# Nanobody mutations against an Agrobacterium vitis GGDEF domain-containing protein

Target sequence: MPMPLIDAVKLSVAMSWLLGSFVATFTGVFVAREIRSLAIAKAKYEHLRRIDGLSGLLNRRAFSEALDQTDGNASLAIAELDWFKSINDAYGHSAGDFVIRAVADILCHFANDPHVTARLGGEEFGLIIQGDTIQQRFERIDMIRRSISDLRLHFDGRLISTSISIGVAEISPERRPEVVYAAADRALYRAKANGRNCIVHEMTHGPQPLKQSIQAVS

Starting nanobody, numbered sequentially rather than by an antibody scheme: DVQLVESGGGLVQPGGSLRLSCAASGRTISDYAMGWFRQAPGKAREFVVAINWDGNTVDAVSLEGRFTISRDNAKNTVYLQINSLRPEDTAVYYCASPRGKYSFVLAGPSSYAYWGQGTLVTVSS

A model of the two together, with the target as the first chain:
């Protein structure tokens, strides 16, 4: 028997409301889930743009931005792991990665906020040490060097030791960031030429007498 | 709720050996790095040795290989074996673990979230 027209219209209206409510609810949940998924992906992308994936430190891009925003009462340090290629050649890439992670852990301990630490590439690290005196910043950076040289790594049954060479320059409002970076890089070159596993400040113009206070630093 | 409880400290003679234990509850230590630190009176907390979740370890050259970390996953316990004890080894020894699973946190105390109460080791002649 066909349904009376009025009852067919009422049923049709009710079904339309039920369908419309279902579609609106489903669309709302779907859109909300997609917005959340995109927000999570965006946050991850922005994090990865600033963080070195191996070390967990800032990357080169983020470090350059931090350096540009530092106007004074700070030191820039550029550091390089000594003989890192030899570690990779002797023990493999995974061992080199373990060394980088161990070094990054030391850096985070001695140079956490408000200081800045970064991995600039391969075996190269950057630090911005803020506040204190020039001498106190230099001693903090040298503590990092000593702590790294004191590490003894047992990786896959093998014993690995490492060290780091460091060049230091002073940040001031009168110096452009690229000038400070070049000064730290020249000091790093001198640290490596002096036999590695040492720290050189830009203001140190030649070999210092080893029988004096420089002996406690290098 | 993560808890670390050190034990095994005490008075020992120079040249002796001691094994410290760190019993963990609230987590399975096989998934985490574990570290030992020490603090002598009037000094800063000092790194001793650590073991990563994959079994790789780090110790200090200055400690001359006298400190060895091991773990027993079945007992959820990490150990510190101390050999050739010296008076300068007198300190409170702390066990620590990081917050995150599979974290590579080795020598830096700032990277450790959970700490035990410490156990005192005294070395006297």
């Amino acid at each position: 028997m066909p349904m009376p027209l009025i009852d067919a219209v009422k049923l049709s209206v009710a079904m339309s409301w039920l369908l419309g409510s279902f579609v609106a609810t489903f669309t709302g949940v779907f859109v909300a889930r997609e917005i959340r998924s995109l927000a999570i992906a965006k946050a991850k992308y922005e994090h990865l743009r600033r963080i070195d994936g191996l070390s967990g430190l800032l990357n080169r891009r983020a470090f350059s931005e931090a350096l540009d925003q530092t106007d004074g009462n700070a030191s820039l340090a550029i550091a390089e792991l000594d003989w890192f290629k030899s570690i990779n050649d002797a023990y493999g890439h995974s061992a080199g990665d373990f060394v980088i992670r161990a070094v990054a852990d030391i850096l985070c301990h001695f140079a956490n906020d408000p200081h800045v630490t970064a991995r600039l590439g391969g075996e190269e690290f950057g630090l911005i040490i803020q506040g204190d005196t020039i001498q106190q910043r230099f001693e903090r950076i040298d503590m990092i060097r000593r702590s790294i040289s004191d590490l003894r790594l047992h990786f896959d049954g093998r014993l690995i030791s490492t060290s780091i060479s460091i060049g230091v320059a002073e940040i001031s409002p009168e110096r452009r960031p690229e000038v400070v970076y070049a000064a730290a890089d020249r000091a790093l070159y001198r640290a490596k030429a002096n036999g590695r596993n040492c720290i050189v400040h830009e203001m140190t113009h030649g070999p210092q007498p080893l029988k004096q206070s420089i002996q406690a630093v290098s | 709720d993560v808890q670390l409880v050190e034990s095994g400290g005490g008075l020992v003679q120079p040249g002796g050996s001691l094994r410290l234990s760190c019993a963990a509850s609230g987590r399975t230590i096989s998934d985490y790095a574990m570290g030992w630190f020490r603090q002598a009176p009037g000094k800063a907390r000092e790194f001793v040795v650590a073991i990563n979740w994959d079994g790789n370890t780090v110790d200090a050259v200055s400690l001359e290989g006298r400190f060895t970390i091991s773990r027993d996953n079945a007992k959820n316990t990490v150990y510190l074996q101390i050999n050739s004890l010296r008076p300068e080894d007198t300190a409170v020894y702390y066990c620590a673990s990081p917050r995150g699973k599979y974290s590579f946190v080795l020598a830096g105390p700032s990277s450790y979230a959970y700490w035990g109460q410490g156990t005192l080791v005294t070395v006297s002649s």

Every structure here is predicted, and every binding outcome is computed from those models rather than measured.

## Trial 1: Asp59 to Gly, Gly108 to Lys

Changing the binder's Asp59 to Gly and Gly108 to Lys is expected to reduce affinity sharply. In the parent, Asp59 in CDR2 forms a salt bridge with target Arg152 and a hydrogen bond with His154, neither possible without a side chain. The variant cannot be placed reliably, so each mutation's role is unclear. The starting design remains the parent.

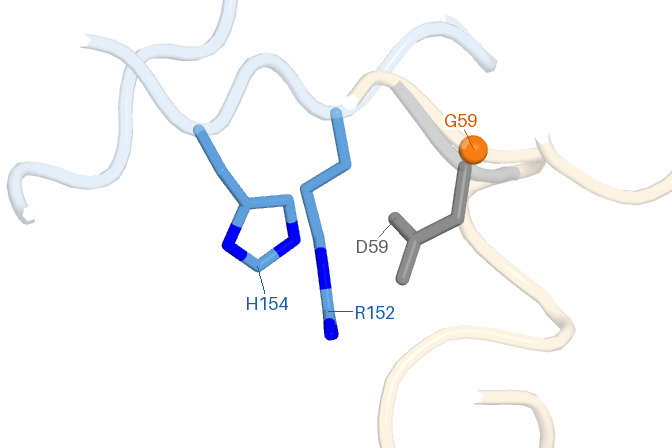
Asp59 to Gly overlaid on the parent's pose, with the old side chain gray, the new orange, and target Arg152 and His154 blue. Throughout, dashed lines are the polar contacts of just the one model drawn; the description keeps to bonds found in a majority of the models.

## Trial 2: Thr57 to Trp, Gly108 to Phe

Together, Thr57 to Trp and Gly108 to Phe are expected to enhance affinity greatly. Gly108 in CDR3 offers only a backbone hydrogen bond to target Asp105, whereas phenylalanine lies against the target's helical Ile106, His109 and Phe110, plausibly burying hydrophobic surface. Trp57 keeps the backbone pairing with target His154 and adds packing there. Both carry forward.

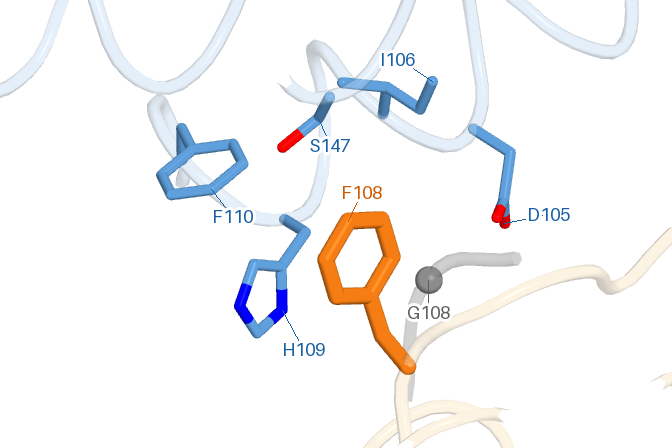
Gly108 to Phe beside target Ile106, His109 and Phe110.

## Trial 3: Trp57 to Thr, Phe108 to Pro

Returning Trp57 to Thr while changing Phe108 to Pro is expected to reduce affinity substantially. Thr57 retains both kinds of contact with target His154, so suspicion falls on proline, which misses target Phe110 and may constrain the loop. Neither is kept.

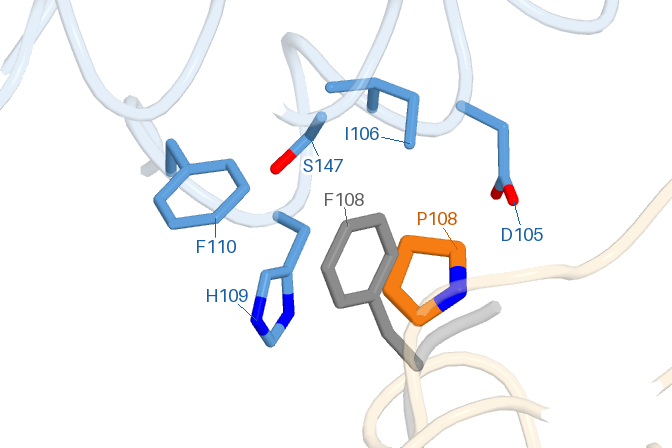
Phe108 to Pro with target Asp105, Ile106, His109 and Phe110.

## Trial 4: Asn56 to Arg, Leu106 to Val, Phe108 to Leu, Ser110 to Gly

These four mutations are expected to reduce affinity markedly, and the parent stands. Arg56 in CDR2 loses asparagine's hydrogen bond to the target's Asp156 backbone and brings positive charge near target Arg101. Val106 gives up target Ala102, while Leu108 reaches only target His109. Repulsion and poorer packing may both contribute.

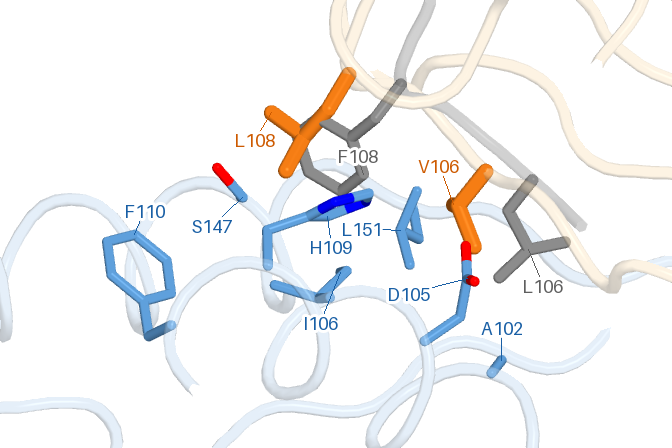
Phe108 to Leu and Leu106 to Val near target Ala102, Asp105 and His109.

## Trial 5: Asn56 to Arg, Leu106 to Glu, Phe108 to Leu, Ser111 to Lys

This combination is also expected to reduce affinity severely and is dropped. No dependable binding geometry emerges, although the parent's structure suggests that Glu106 would put negative charge beside target Asp105.

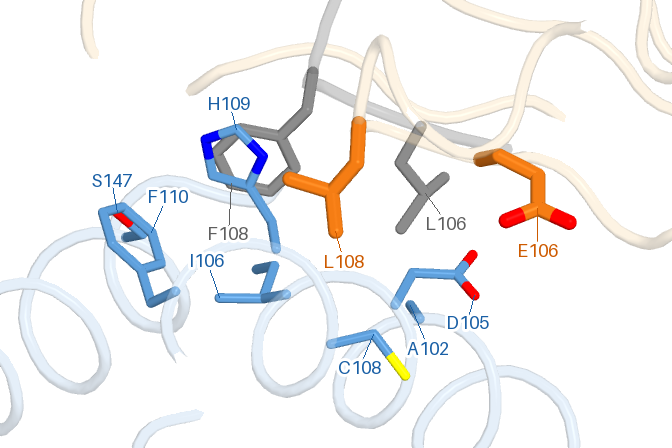
Phe108 to Leu and Leu106 to Glu near target Asp105, Ile106 and His109.

## Trial 6: Val58 to Ala, Ser111 to Arg

Val58 to Ala with Ser111 to Arg is expected to enhance affinity. Ser111 only grazes target Asp105, but arginine forms a salt bridge with it, the likelier source of the gain. Ala58 lets go of target Phe98 and Leu153 while retaining Leu151, which the binder's framework residues Phe47 and Val61 now also touch. This becomes the parent.

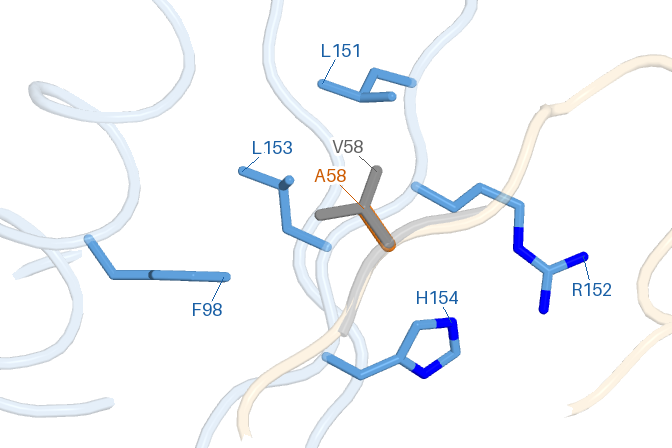
Val58 to Ala among target Phe98, Leu151 and Leu153.

## Trial 7: Trp53 to Ser, Trp57 to Thr, Tyr102 to Gly, Leu106 to Arg

Made together, these mutations are expected to enhance affinity, and all four carry forward. Arg106 trades leucine's contact with target Ala102 for another salt bridge to Asp105. Thr57 hydrogen-bonds to target His154 and keeps the backbone pairing, so tryptophan appears dispensable.

Binder positions 53 and 102 make no consistent target contact before or after, but may influence loop shape. CDR3 contacts do shift: Ser103 gains target Arg101, Phe104 gains target Ser55, and Val105 takes over target Phe98 from Phe104.

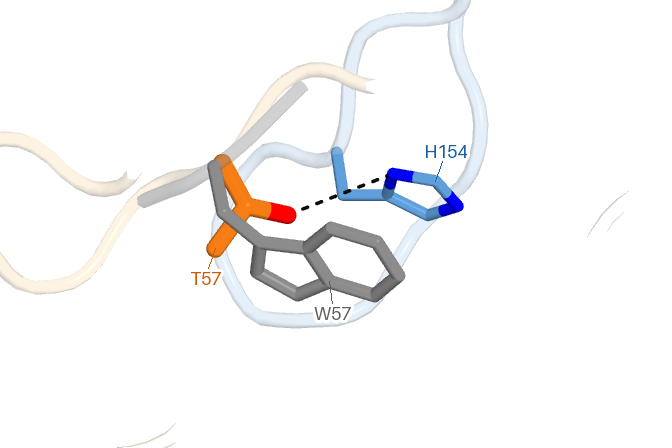
Trp57 to Thr beside target His154.

## Trial 8: Thr57 to Ser, Ala58 to Tyr, Asp59 to Arg, Phe104 to Glu

This set is expected to reduce affinity greatly and is discarded. The modelled complex is too uncertain to read, but the parent suggests two charge conflicts: Arg59 would face target Arg152, and Glu104 aside, Tyr58 adds a separate risk of crowding. Glu104 would also remove the ring that rests against target Ser55 and Arg101.

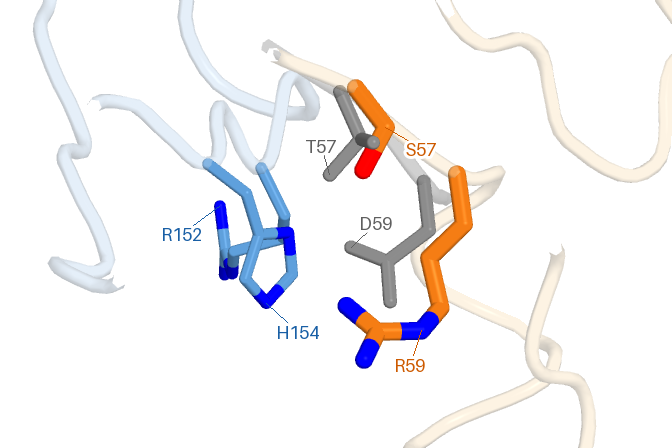
Asp59 to Arg and Thr57 to Ser with target Arg152 and His154.

## Trial 9: Asn56 to Gln, Ala58 to Ile, Asp59 to Val, Val105 to Ile

Collectively, these changes are expected to reduce affinity steeply, so the parent stays. Ile58 adds packing against target Phe98, Ala102 and Leu153. However, Val59 loses the salt bridge to target Arg152, and Gln56 the hydrogen bond to target Asp156. Extra hydrophobic contact apparently cannot replace those polar interactions.

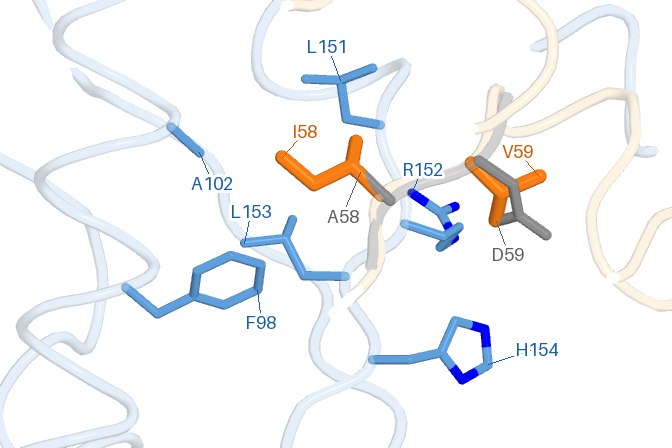
Asp59 to Val and Ala58 to Ile near target Phe98, Arg152 and Leu153.

## Trial 10: Arg106 to Leu, Phe108 to Gln

Reverting Arg106 to Leu alongside Phe108 to Gln is expected to reduce affinity considerably. Leu106 forfeits the salt bridge to target Asp105. Gln108 hydrogen-bonds to target Asp105 and His109 but abandons Ile106 and Phe110, probably a poor exchange on this hydrophobic patch. Neither is retained.

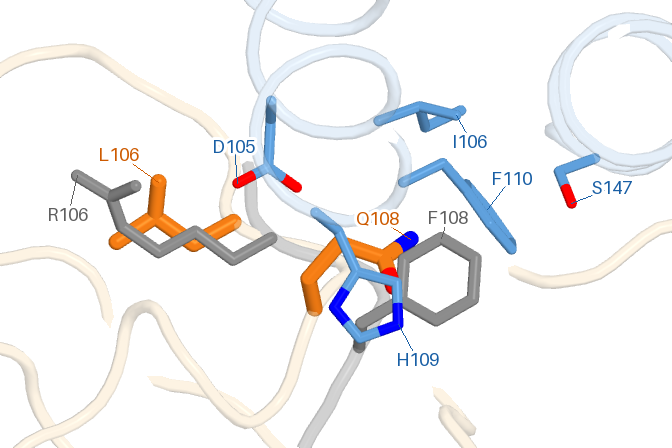
Phe108 to Gln and Arg106 to Leu beside target Asp105, His109 and Phe110.

## Trial 11: Ala58 to Ser, Phe104 to Leu

Pairing Ala58 to Ser with Phe104 to Leu is expected to reduce affinity strongly, leaving the parent in place. Ser58 still touches target Leu151, but its hydroxyl may suit that nonpolar neighbour poorly, and binder Phe47 loses contact there. Leu104 keeps target Arg101 but loses Ser55. These modest differences only partly explain so large an effect.

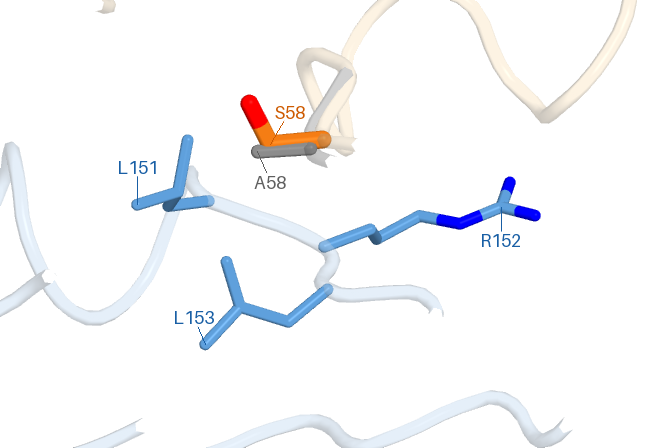
Ala58 to Ser with target Leu151, Arg152 and Leu153.

## Trial 12: Asn56 to Met, Arg106 to Ser

Asn56 to Met and Arg106 to Ser are expected to reduce affinity and are not kept. Methionine preserves packing against target Phe98 and Phe155 but loses the Asp156 hydrogen bond. Ser106 replaces the salt bridge to target Asp105 with a presumably less favorable hydrogen bond.

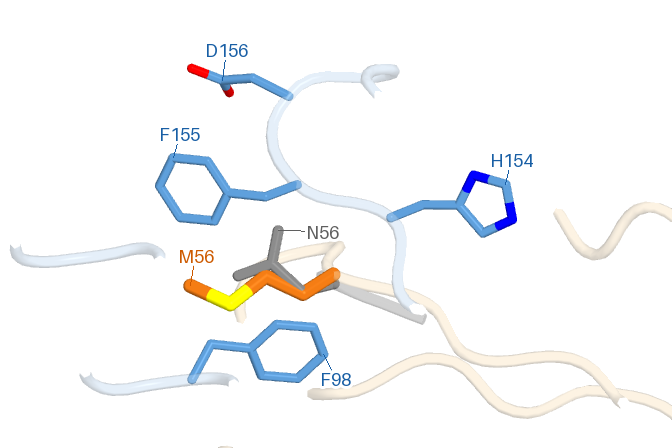
Asn56 to Met among target Phe98, Phe155 and Asp156.

## Trial 13: Asn52 to Thr, Asp59 to Phe, Phe108 to Tyr, Arg111 to Lys

Relative to the parent, this group is expected to reduce affinity sharply, and it is set aside. Phe59 cannot form the salt bridge to target Arg152, and Lys111, despite its charge, only brushes target Asp105. Those losses seem the likeliest causes, since Tyr108 preserves most of the ring's contacts and binder position 52 stays peripheral.

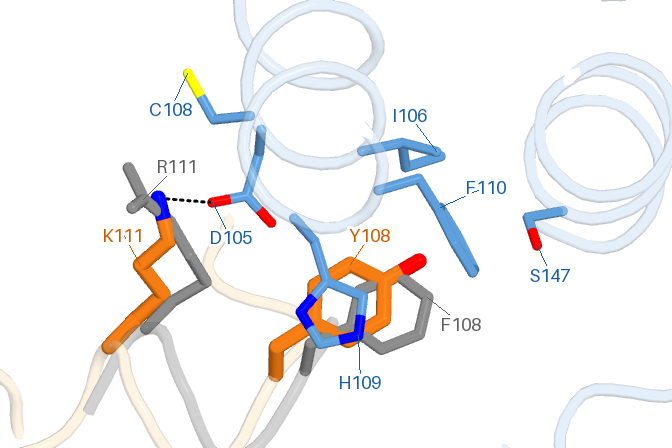
Phe108 to Tyr and Arg111 to Lys near target Asp105, Cys108 and His109.

## Trial 14: Val105 to Met, Ala107 to Lys

Mutating Val105 to Met and Ala107 to Lys is expected to reduce affinity, so neither carries forward. Lys107 gains hydrogen bonds to target Asp105 and Ser147, but Met105 loses target Ala102, and binder Phe47 and Ser110 lose contacts with target Leu151 and His109, respectively. The losses seem to outweigh the gains.

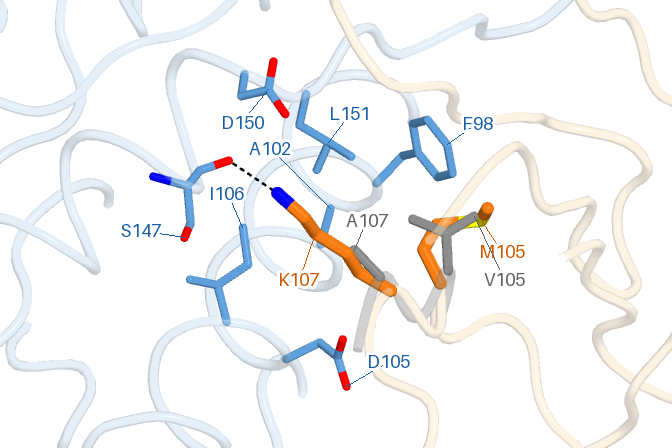
Val105 to Met and Ala107 to Lys with target Phe98, Ala102, Asp105 and Ser147.

## The resulting design and the target's preferences

The best design comes from trial 7. Its mutations, Trp53 to Ser, Val58 to Ala, Tyr102 to Gly, Leu106 to Arg, Gly108 to Phe and Ser111 to Arg, are together expected to enhance affinity greatly over the start.

Final sequence: DVQLVESGGGLVQPGGSLRLSCAASGRTISDYAMGWFRQAPGKAREFVVAINSDGNTADAVSLEGRFTISRDNAKNTVYLQINSLRPEDTAVYYCASPRGKGSFVRAFPSRYAYWGQGTLVTVSS

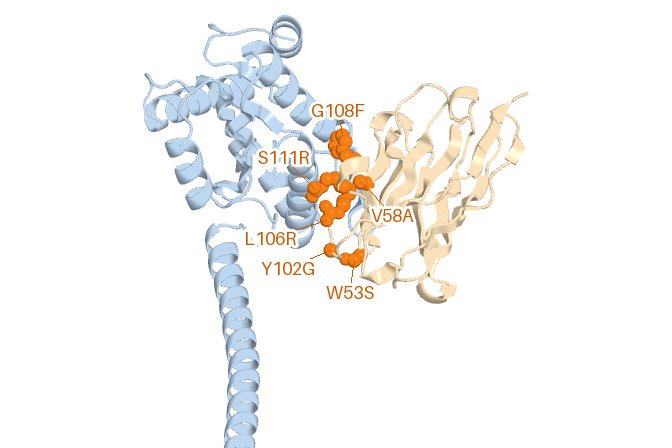
The final complex, target pale blue and binder pale orange, with side chains that differ from the start as orange spheres.

No mutation is tested alone, so individual preferences are inferences. Along the target's helix, the predictions favor phenylalanine at binder position 108 to cover target Ile106, His109 and Phe110, and arginines at binder positions 106 and 111 to pair with target Asp105. Binder Phe104 and Val105 supply neighbouring packing.

Along the target's strand, they favor backbone pairing through binder positions 57, 59 and 61, with Asp59 meeting target Arg152, a small nonpolar residue at 58 against target Leu151, and Asn56 bonding to the target's Asp156 backbone. They disfavor positive charge beside target Arg101 or Arg152, nonaromatic residues at binder position 108, and trading salt bridges for hydrophobic bulk.